# Sixteen-odd atoms at a time: side chains at a minibinder interface

The starting design is a 78-residue minibinder that rests mainly on its second and fourth helices, with some help from the first. They meet a patch of aromatic and charged residues on the target, a DUF6508 domain-containing protein from Acetobacteraceae.

Target sequence: MTETIGPFNAQQLNALAQFLPEFEAPNFGPGMMSPMSPNADGSVSFPYAALSDKAGAFVTAAYENGWVVGHFDWPAWSSTAVARRLRSDESAIAEATLEELARLLTVLIRQERFAEGTLLDAFKAGLILRIIRRIDTLAQAGREGLYGHGNNERN

Starting binder: MRSIAFFRFGGGITPEDIEEVIFDLERFKKHANDPDRQVIEALIEQLKKVRDSGNPGLFTELLRKTRRIMSDIFRRRR

The predicted pose of the binder on its target:
Amino acid sequence: MTETIGPFNAQQLNALAQFLPEFEAPNFGPGMMSPMSPNADGSVSFPYAALSDKAGAFVTAAYENGWVVGHFDWPAWSSTAVARRLRSDESAIAEATLEELARLLTVLIRQERFAEGTLLDAFKAGLILRIIRRIDTLAQAGREGLYGHGNNERN
Amino acid sequence: MRSIAFFRFGGGITPEDIEEVIFDLERFKKHANDPDRQVIEALIEQLKKVRDSGNPGLFTELLRKTRRIMSDIFRRRR
């Protein structure tokens, strides 16, 4: 069974766009790699990626508002030219459709389960911020344009 | 605190969480080389058994094991 992507209503857009001021703040930290540490019982906790509370709240919001697509072959899509361009070319994000943004967010979030630290890297590289800026632009266009939609228009 | 939101591992690990991990492993398996495919298949079988056992106490340990193994595999593919 294949889960459909979108359409995204204003509530779903704003659920992610609301993080923009916080993620742009100079003191925002997305998280860190936790160091290896001994446990009280003598075992050892290996390093892992730990999101800050704010970055974690963003991931929760993405899951709750339809931005993480459940039945999507994200490993295959991640290898496509489109997906690679979205990760590497800032202009591609600025022109991305909501479907492309949801697919990309799905890769970034679900990939972390299998590739430790890659979501933190995406935060640190500014990729998450660029995605949120694009979502915010589309949310504003929807409020202002009445018939607005995801398009190539810039603010 | 510990990446709970993007893994949904906290005190609320559900059978749905296990199913989601199995779904992703099936997709990752399609693109893995032969040794990695065998490892992924073994993880899928273990996840199915733990899901079916009705013992949620095993979920966290197996999911952490899955993440560790898959992180090693995924890093080699980058």

All structures and binding effects here are computed, not measured. Mutations are always made in the binder, on the best design so far, called the parent sequence.

## 1. Met1 to Ser, Ile4 to Leu, Phe74 to His

Met1 grazes the target's Ala50 and Leu51, Ile4 has no lasting contact, and Phe74 lies against target Phe114 and Ala115. Does mutating all three make binding tighter or looser?

Tighter, by prediction, and this becomes the parent sequence. His74 keeps only the Ala115 contact, while Ser1 and Leu4 have no steady partners. The contacts do not explain the gain.

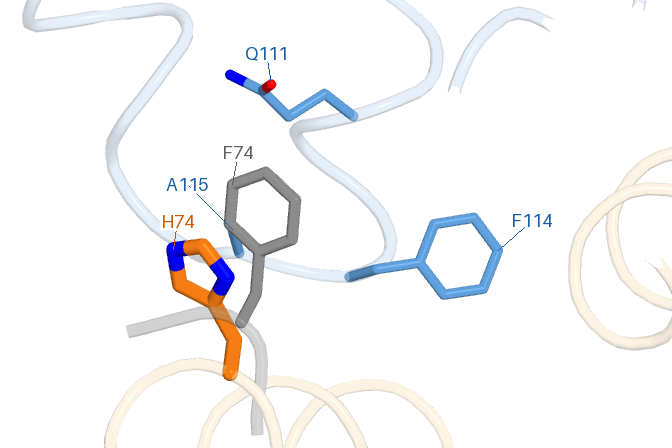
Phe74 to His near target Gln111, Phe114 and Ala115, with the old side chain gray, the new one orange and target residues blue. Dashes in these pictures mark polar contacts in a single prediction; the text follows the consensus of the predictions, so the two can differ.

## 2. Glu20 to Gln

Glu20 hydrogen-bonds to the target's Tyr63, touches its Arg110 and forms a salt bridge with its Arg113. Could Gln cost the binder some grip?

Yes, the predicted grip loosens. The binder shifts, and Gln20 is left with a hydrogen bond to Arg113. Gln is similar in size but neutral, so the negative charge probably matters.

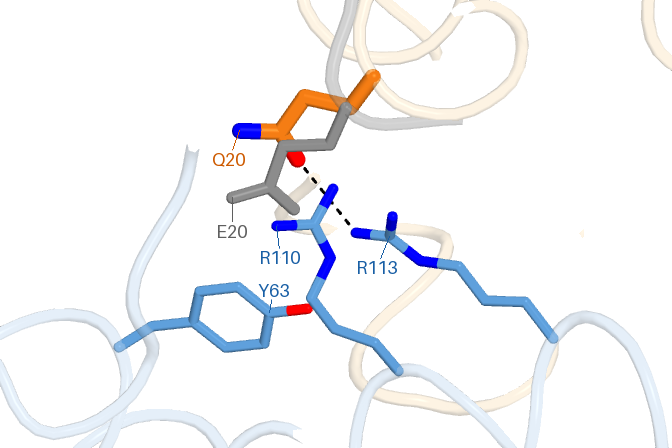
Glu20 to Gln beside target Tyr63, Arg110 and Arg113.

## 3. Phe9 to Ser

Phe9, in the first helix, has no steady hold on the target. Does Ser improve the fit?

No, computed binding is about the same, and the parent sequence stays. Ser9 finds no partner either, which may be why the swap matters little.

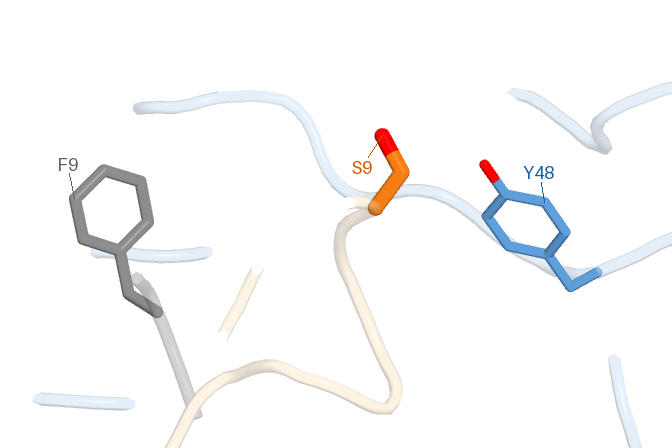
Phe9 to Ser near target Tyr48, with the old binder overlaid on the new pose.

## 4. Arg27 to Asn

Arg27, in the second helix, leans on the target's Asp73 and Pro75. Does Asn enhance binding?

Yes, predicted binding is enhanced, and Asn27 joins the parent sequence. It touches the same residues, while binder Phe9 now reaches target Leu51. A short polar side chain may fit here with less flexibility to give up.

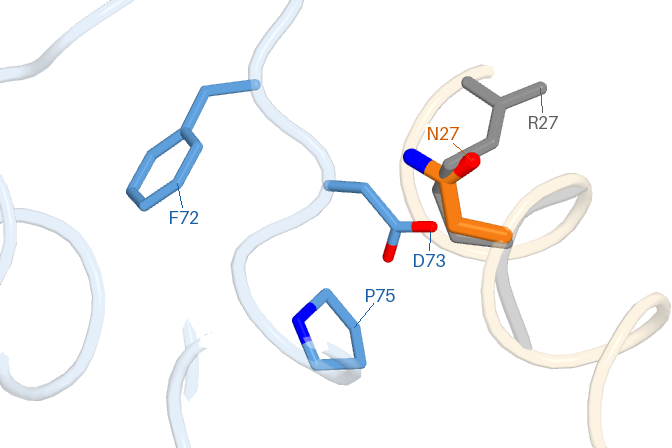
Arg27 to Asn beside target Phe72, Asp73 and Pro75.

## 5. Phe28 to Ile

Phe28 sits against the target's Trp74, Pro75 and Phe114. How does Ile change affinity?

It raises predicted affinity greatly and is carried forward. Ile28 keeps the same neighbors, although binder Asp17 loses a salt bridge to target Arg113 and binder Ser71 loses a hydrogen bond to target Phe114. The smaller, branched side chain probably fits this hydrophobic patch better than a ring.

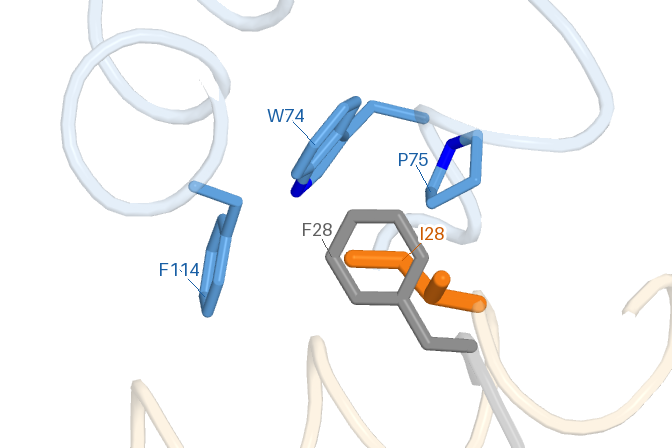
Phe28 to Ile among target Trp74, Pro75 and Phe114.

## 6. Glu20 to Trp, Arg68 to Met, His74 to Leu

Glu20 now pairs with the target's Arg110 and Arg113, Arg68 touches its Phe46, and His74 its Ala115. Does this design bind more tightly or more loosely?

More loosely, the prediction says. In a shifted pose, Trp20 lies against target Gly70, His71 and Arg110, Met68 keeps Phe46, and Leu74 adds target Phe114. Losing Glu20's salt bridges is a plausible cause, though the other mutations may contribute.

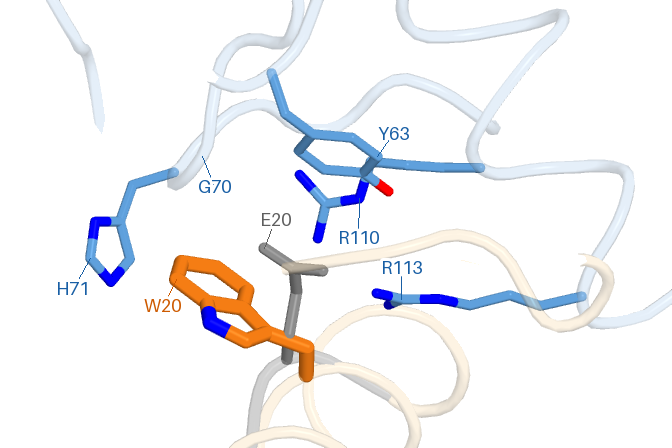
Glu20 to Trp with target Tyr63, Gly70, His71, Arg110 and Arg113.

## 7. Asp24 to Tyr

Asp24 forms salt bridges with the target's Arg110 and Arg113, hydrogen-bonds to its Trp74 and touches its Phe114. Could Tyr weaken the grip?

Yes, the predicted grip loosens sharply. The binder cannot be placed reliably, so its new contacts are unknown. A bulky neutral ring probably suits neither the space nor the nearby positive charges.

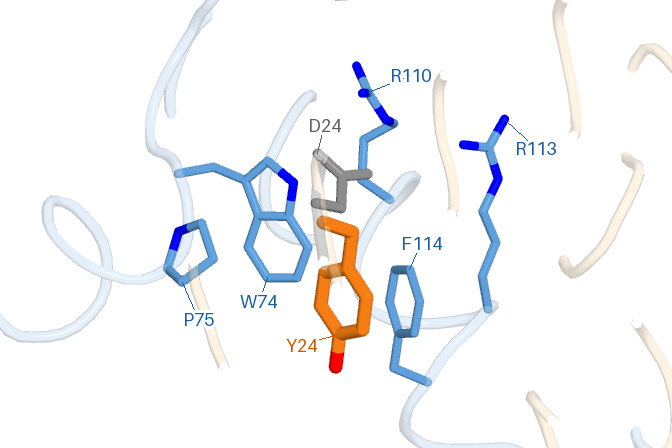
Asp24 to Tyr, overlaid on the earlier pose, near target Trp74, Arg110, Arg113 and Phe114.

## 8. Arg8 to Trp, Glu20 to Lys, Leu25 to Val

Arg8 touches the target's Tyr63 near its like-charged Arg113, Glu20 pairs with its Arg110 and Arg113, and Leu25 meets its Phe114. Do these mutations improve complementarity?

No, modelled binding worsens greatly, and the pose moves. Trp8 and Val25 keep their packing partners, but Lys20 has no stable contact. Placing a positive charge beside arginines is the likeliest problem, though it is not tested alone.

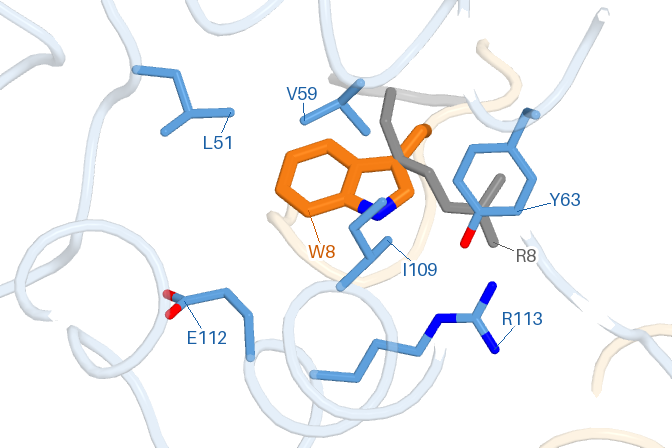
Arg8 to Trp near target Leu51, Tyr63, Glu112 and Arg113.

## 9. Ser1 to Thr, Asn27 to Tyr, Ser71 to Asp

Ser1 has no steady partner, Asn27 touches target Asp73 and Pro75, and Ser71 hydrogen-bonds to the target backbone at Phe114 and Glu116. Is binding enhanced by this combination?

No, it is predicted to be much diminished. Thr1 grazes target Ala50, Tyr27 spreads onto target His71 and Phe72, and Asp71 keeps the backbone bonds. Binder Phe23 loses target Phe72, and binder Glu20 its packing against target Arg110. Crowding by Tyr27, or Asp71's charge near Glu116, could be responsible.

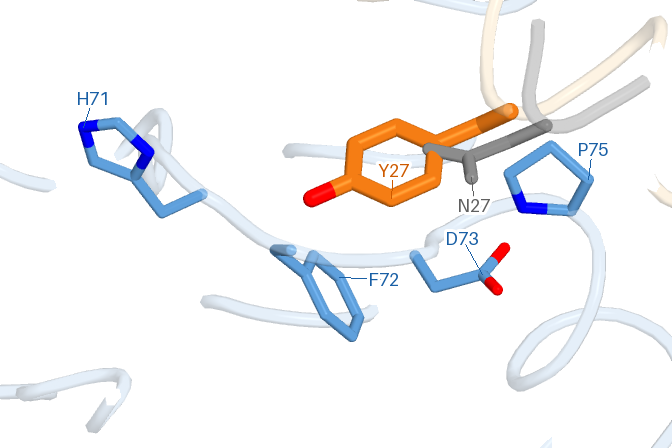
Asn27 to Tyr beside target His71, Phe72, Asp73 and Pro75.

## 10. Leu4 to Arg, Asn27 to His, Arg68 to Phe

Leu4 makes no lasting contact, Asn27 rests on target Asp73 and Pro75, and Arg68 on target Phe46. What do these mutations do to affinity?

They are expected to lower it. His27 keeps its neighbors, Arg4 finds none, and Phe68 loses Phe46. That loss or the larger ring at position 27 may outweigh binder Phe7's new contacts with target Leu51 and Glu112.

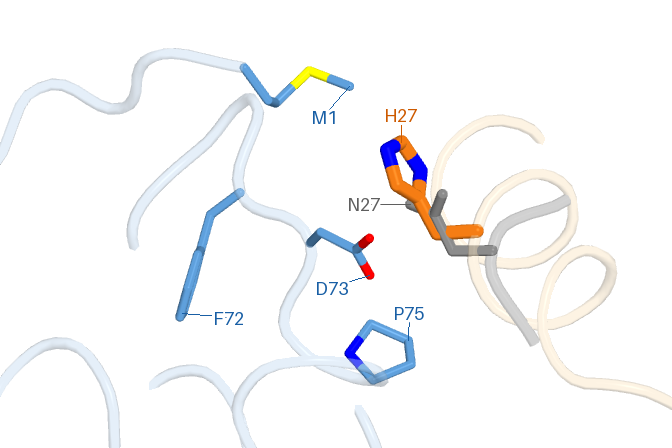
Asn27 to His near target Phe72, Asp73 and Pro75.

## 11. Arg67 to Thr

Arg67, in the fourth helix, forms salt bridges with the target's Glu112 and Glu116. Does Thr make binding tighter or looser?

Neither: it is predicted to bind about as well, and Arg67 stays. Thr67 still lies against target Arg113 and Glu116, and a new hydrogen bond to the Arg113 backbone may offset the lost charge pairing.

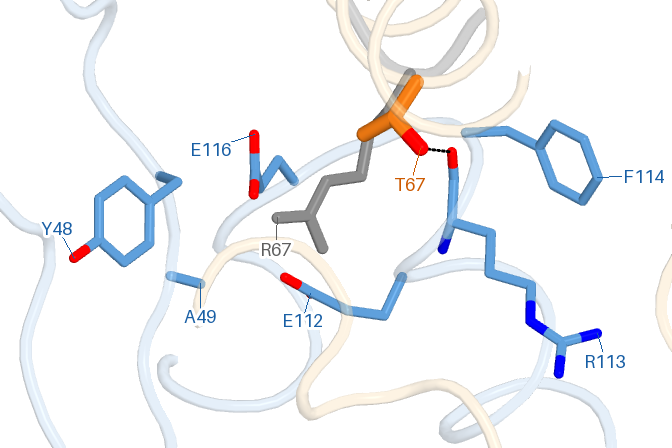
Arg67 to Thr near target Glu112, Arg113 and Glu116.

## 12. Arg2 to Tyr

Arg2, in the binder's opening loop, only brushes the target's Tyr48. Could Tyr cost some grip?

No, the computed grip stays much as before, and the parent sequence is retained. Tyr2 settles against Tyr48, but packing from a probably flexible chain end seems to add little.

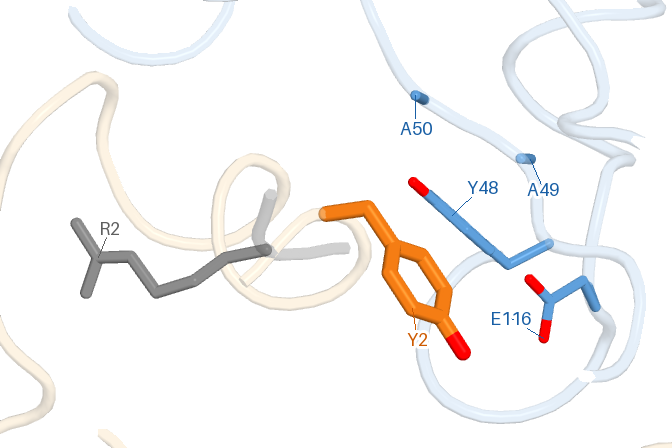
Arg2 to Tyr near target Tyr48, Ala49, Ala50 and Glu116.

## 13. Arg67 to Gln

Arg67 pairs with target Glu112 and Glu116 and lies against target Arg113. Does Gln make a better match?

No, predicted binding is essentially unchanged, and the mutation is not kept. Gln67 preserves the packing and hydrogen-bonds to the Glu112 backbone. As with Thr, the salt bridges appear replaceable.

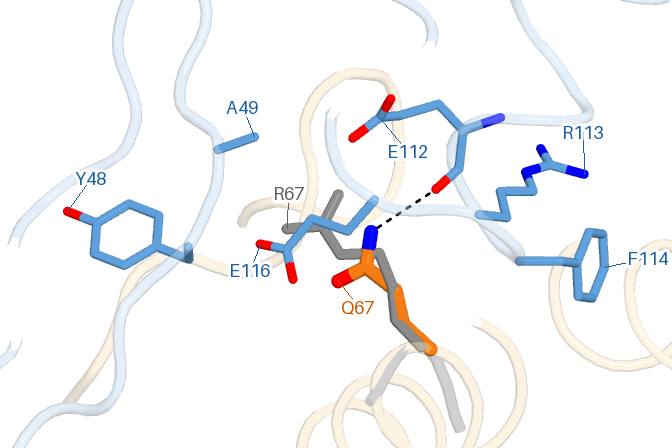
Arg67 to Gln near target Glu112, Arg113 and Glu116.

## 14. Ser3 to Ala, Leu4 to Ala, Asp24 to Glu

Ser3 and Leu4 lack steady contacts, while Asp24 engages the target's Trp74, Arg110, Arg113 and Phe114. Do these mutations enhance binding?

No, modelled binding is diminished. Glu24 makes the same interactions and the alanines make none, so the contacts offer no clear explanation. Glu's extra length may strain the fit, or the alanines may alter the start of the binder.

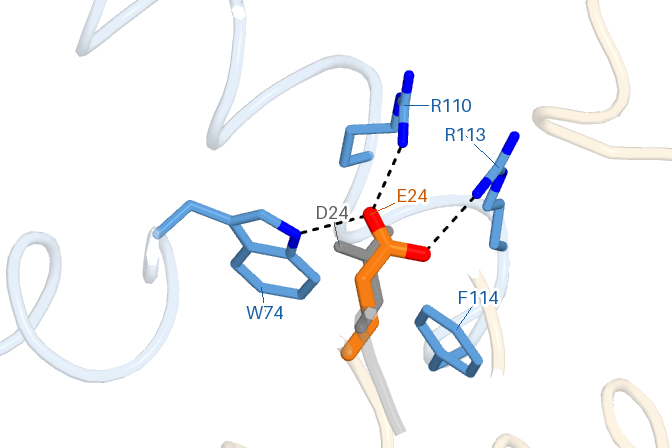
Asp24 to Glu among target Trp74, Arg110, Arg113 and Phe114.

## 15. Arg2 to Ile, Arg8 to Gln, Phe23 to Glu

Arg2 skims the target's Tyr48, Arg8 touches its Tyr63, and Phe23 covers its His71 and Phe72. How does affinity respond to these mutations?

It is predicted to fall. Ile2 and Gln8 lose contact, while Glu23 hydrogen-bonds to the His71 backbone and pairs with target Arg110. These polar gains may not repay the packing lost at positions 8 and 23.

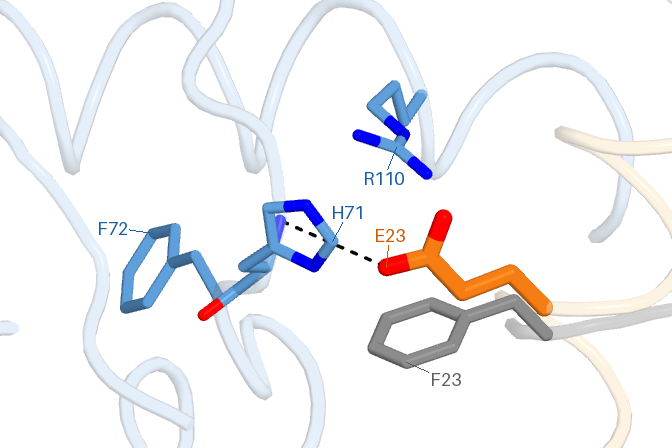
Phe23 to Glu beside target His71, Phe72 and Arg110.

## 16. Leu4 to Met

Leu4, in the first helix, has no regular partner on the target. Is binding tighter or looser with Met?

Neither, by prediction, so Leu4 stays. Met4 also makes no steady contact, consistent with a position outside the interface.

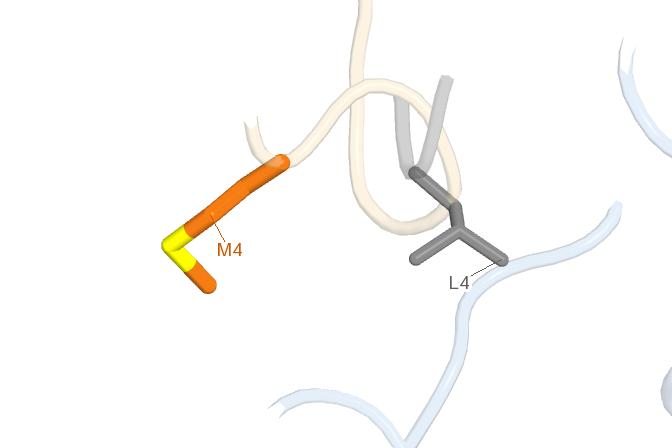
Leu4 to Met, with the old binder overlaid on the new pose and no target residue close enough to draw.

## What this target wants

The best design overall is design 5, predicted to bind far better than the start, with a confidently modelled interface. It carries Met1 to Ser, Ile4 to Leu, Arg27 to Asn, Phe28 to Ile and Phe74 to His.

Final binder: SRSLAFFRFGGGITPEDIEEVIFDLENIKKHANDPDRQVIEALIEQLKKVRDSGNPGLFTELLRKTRRIMSDIHRRRR

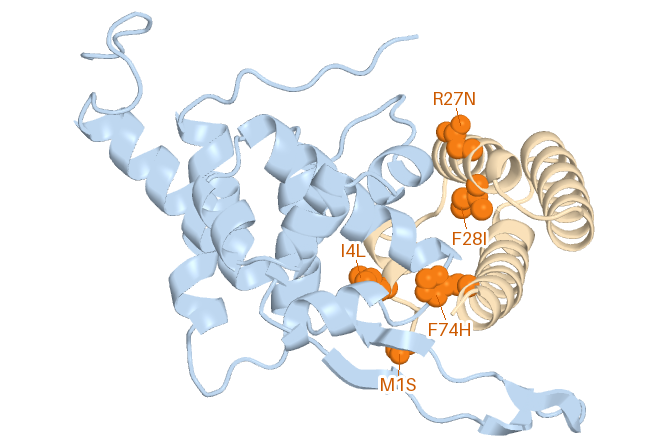
The final complex, with the target pale blue, the binder pale orange and side chains that differ from the start as orange spheres.

The predictions favor acidic residues on the binder's second helix, Glu20 and Asp24, facing the target's Arg110 and Arg113. Further along, they favor compact side chains: polar Asn27 against target Asp73 and Pro75, and hydrophobic Ile28 against target Trp74, Pro75 and Phe114.

Binder Val21, Leu25 and Met70 also surround target Phe114, binder Ser71 bonds to its backbone, and binder Phe23 covers target His71 and Phe72, though none of these binder positions is tested alone. Binder positions 2, 4, 9 and 67 tolerate the single mutations tried.

The predictions argue against neutralizing binder position 20 or putting a bulky ring at 24. Less certainly, because the mutations come in groups, they also disfavor Lys or Trp at 20, a longer acid at 24 and aromatic rings at 27.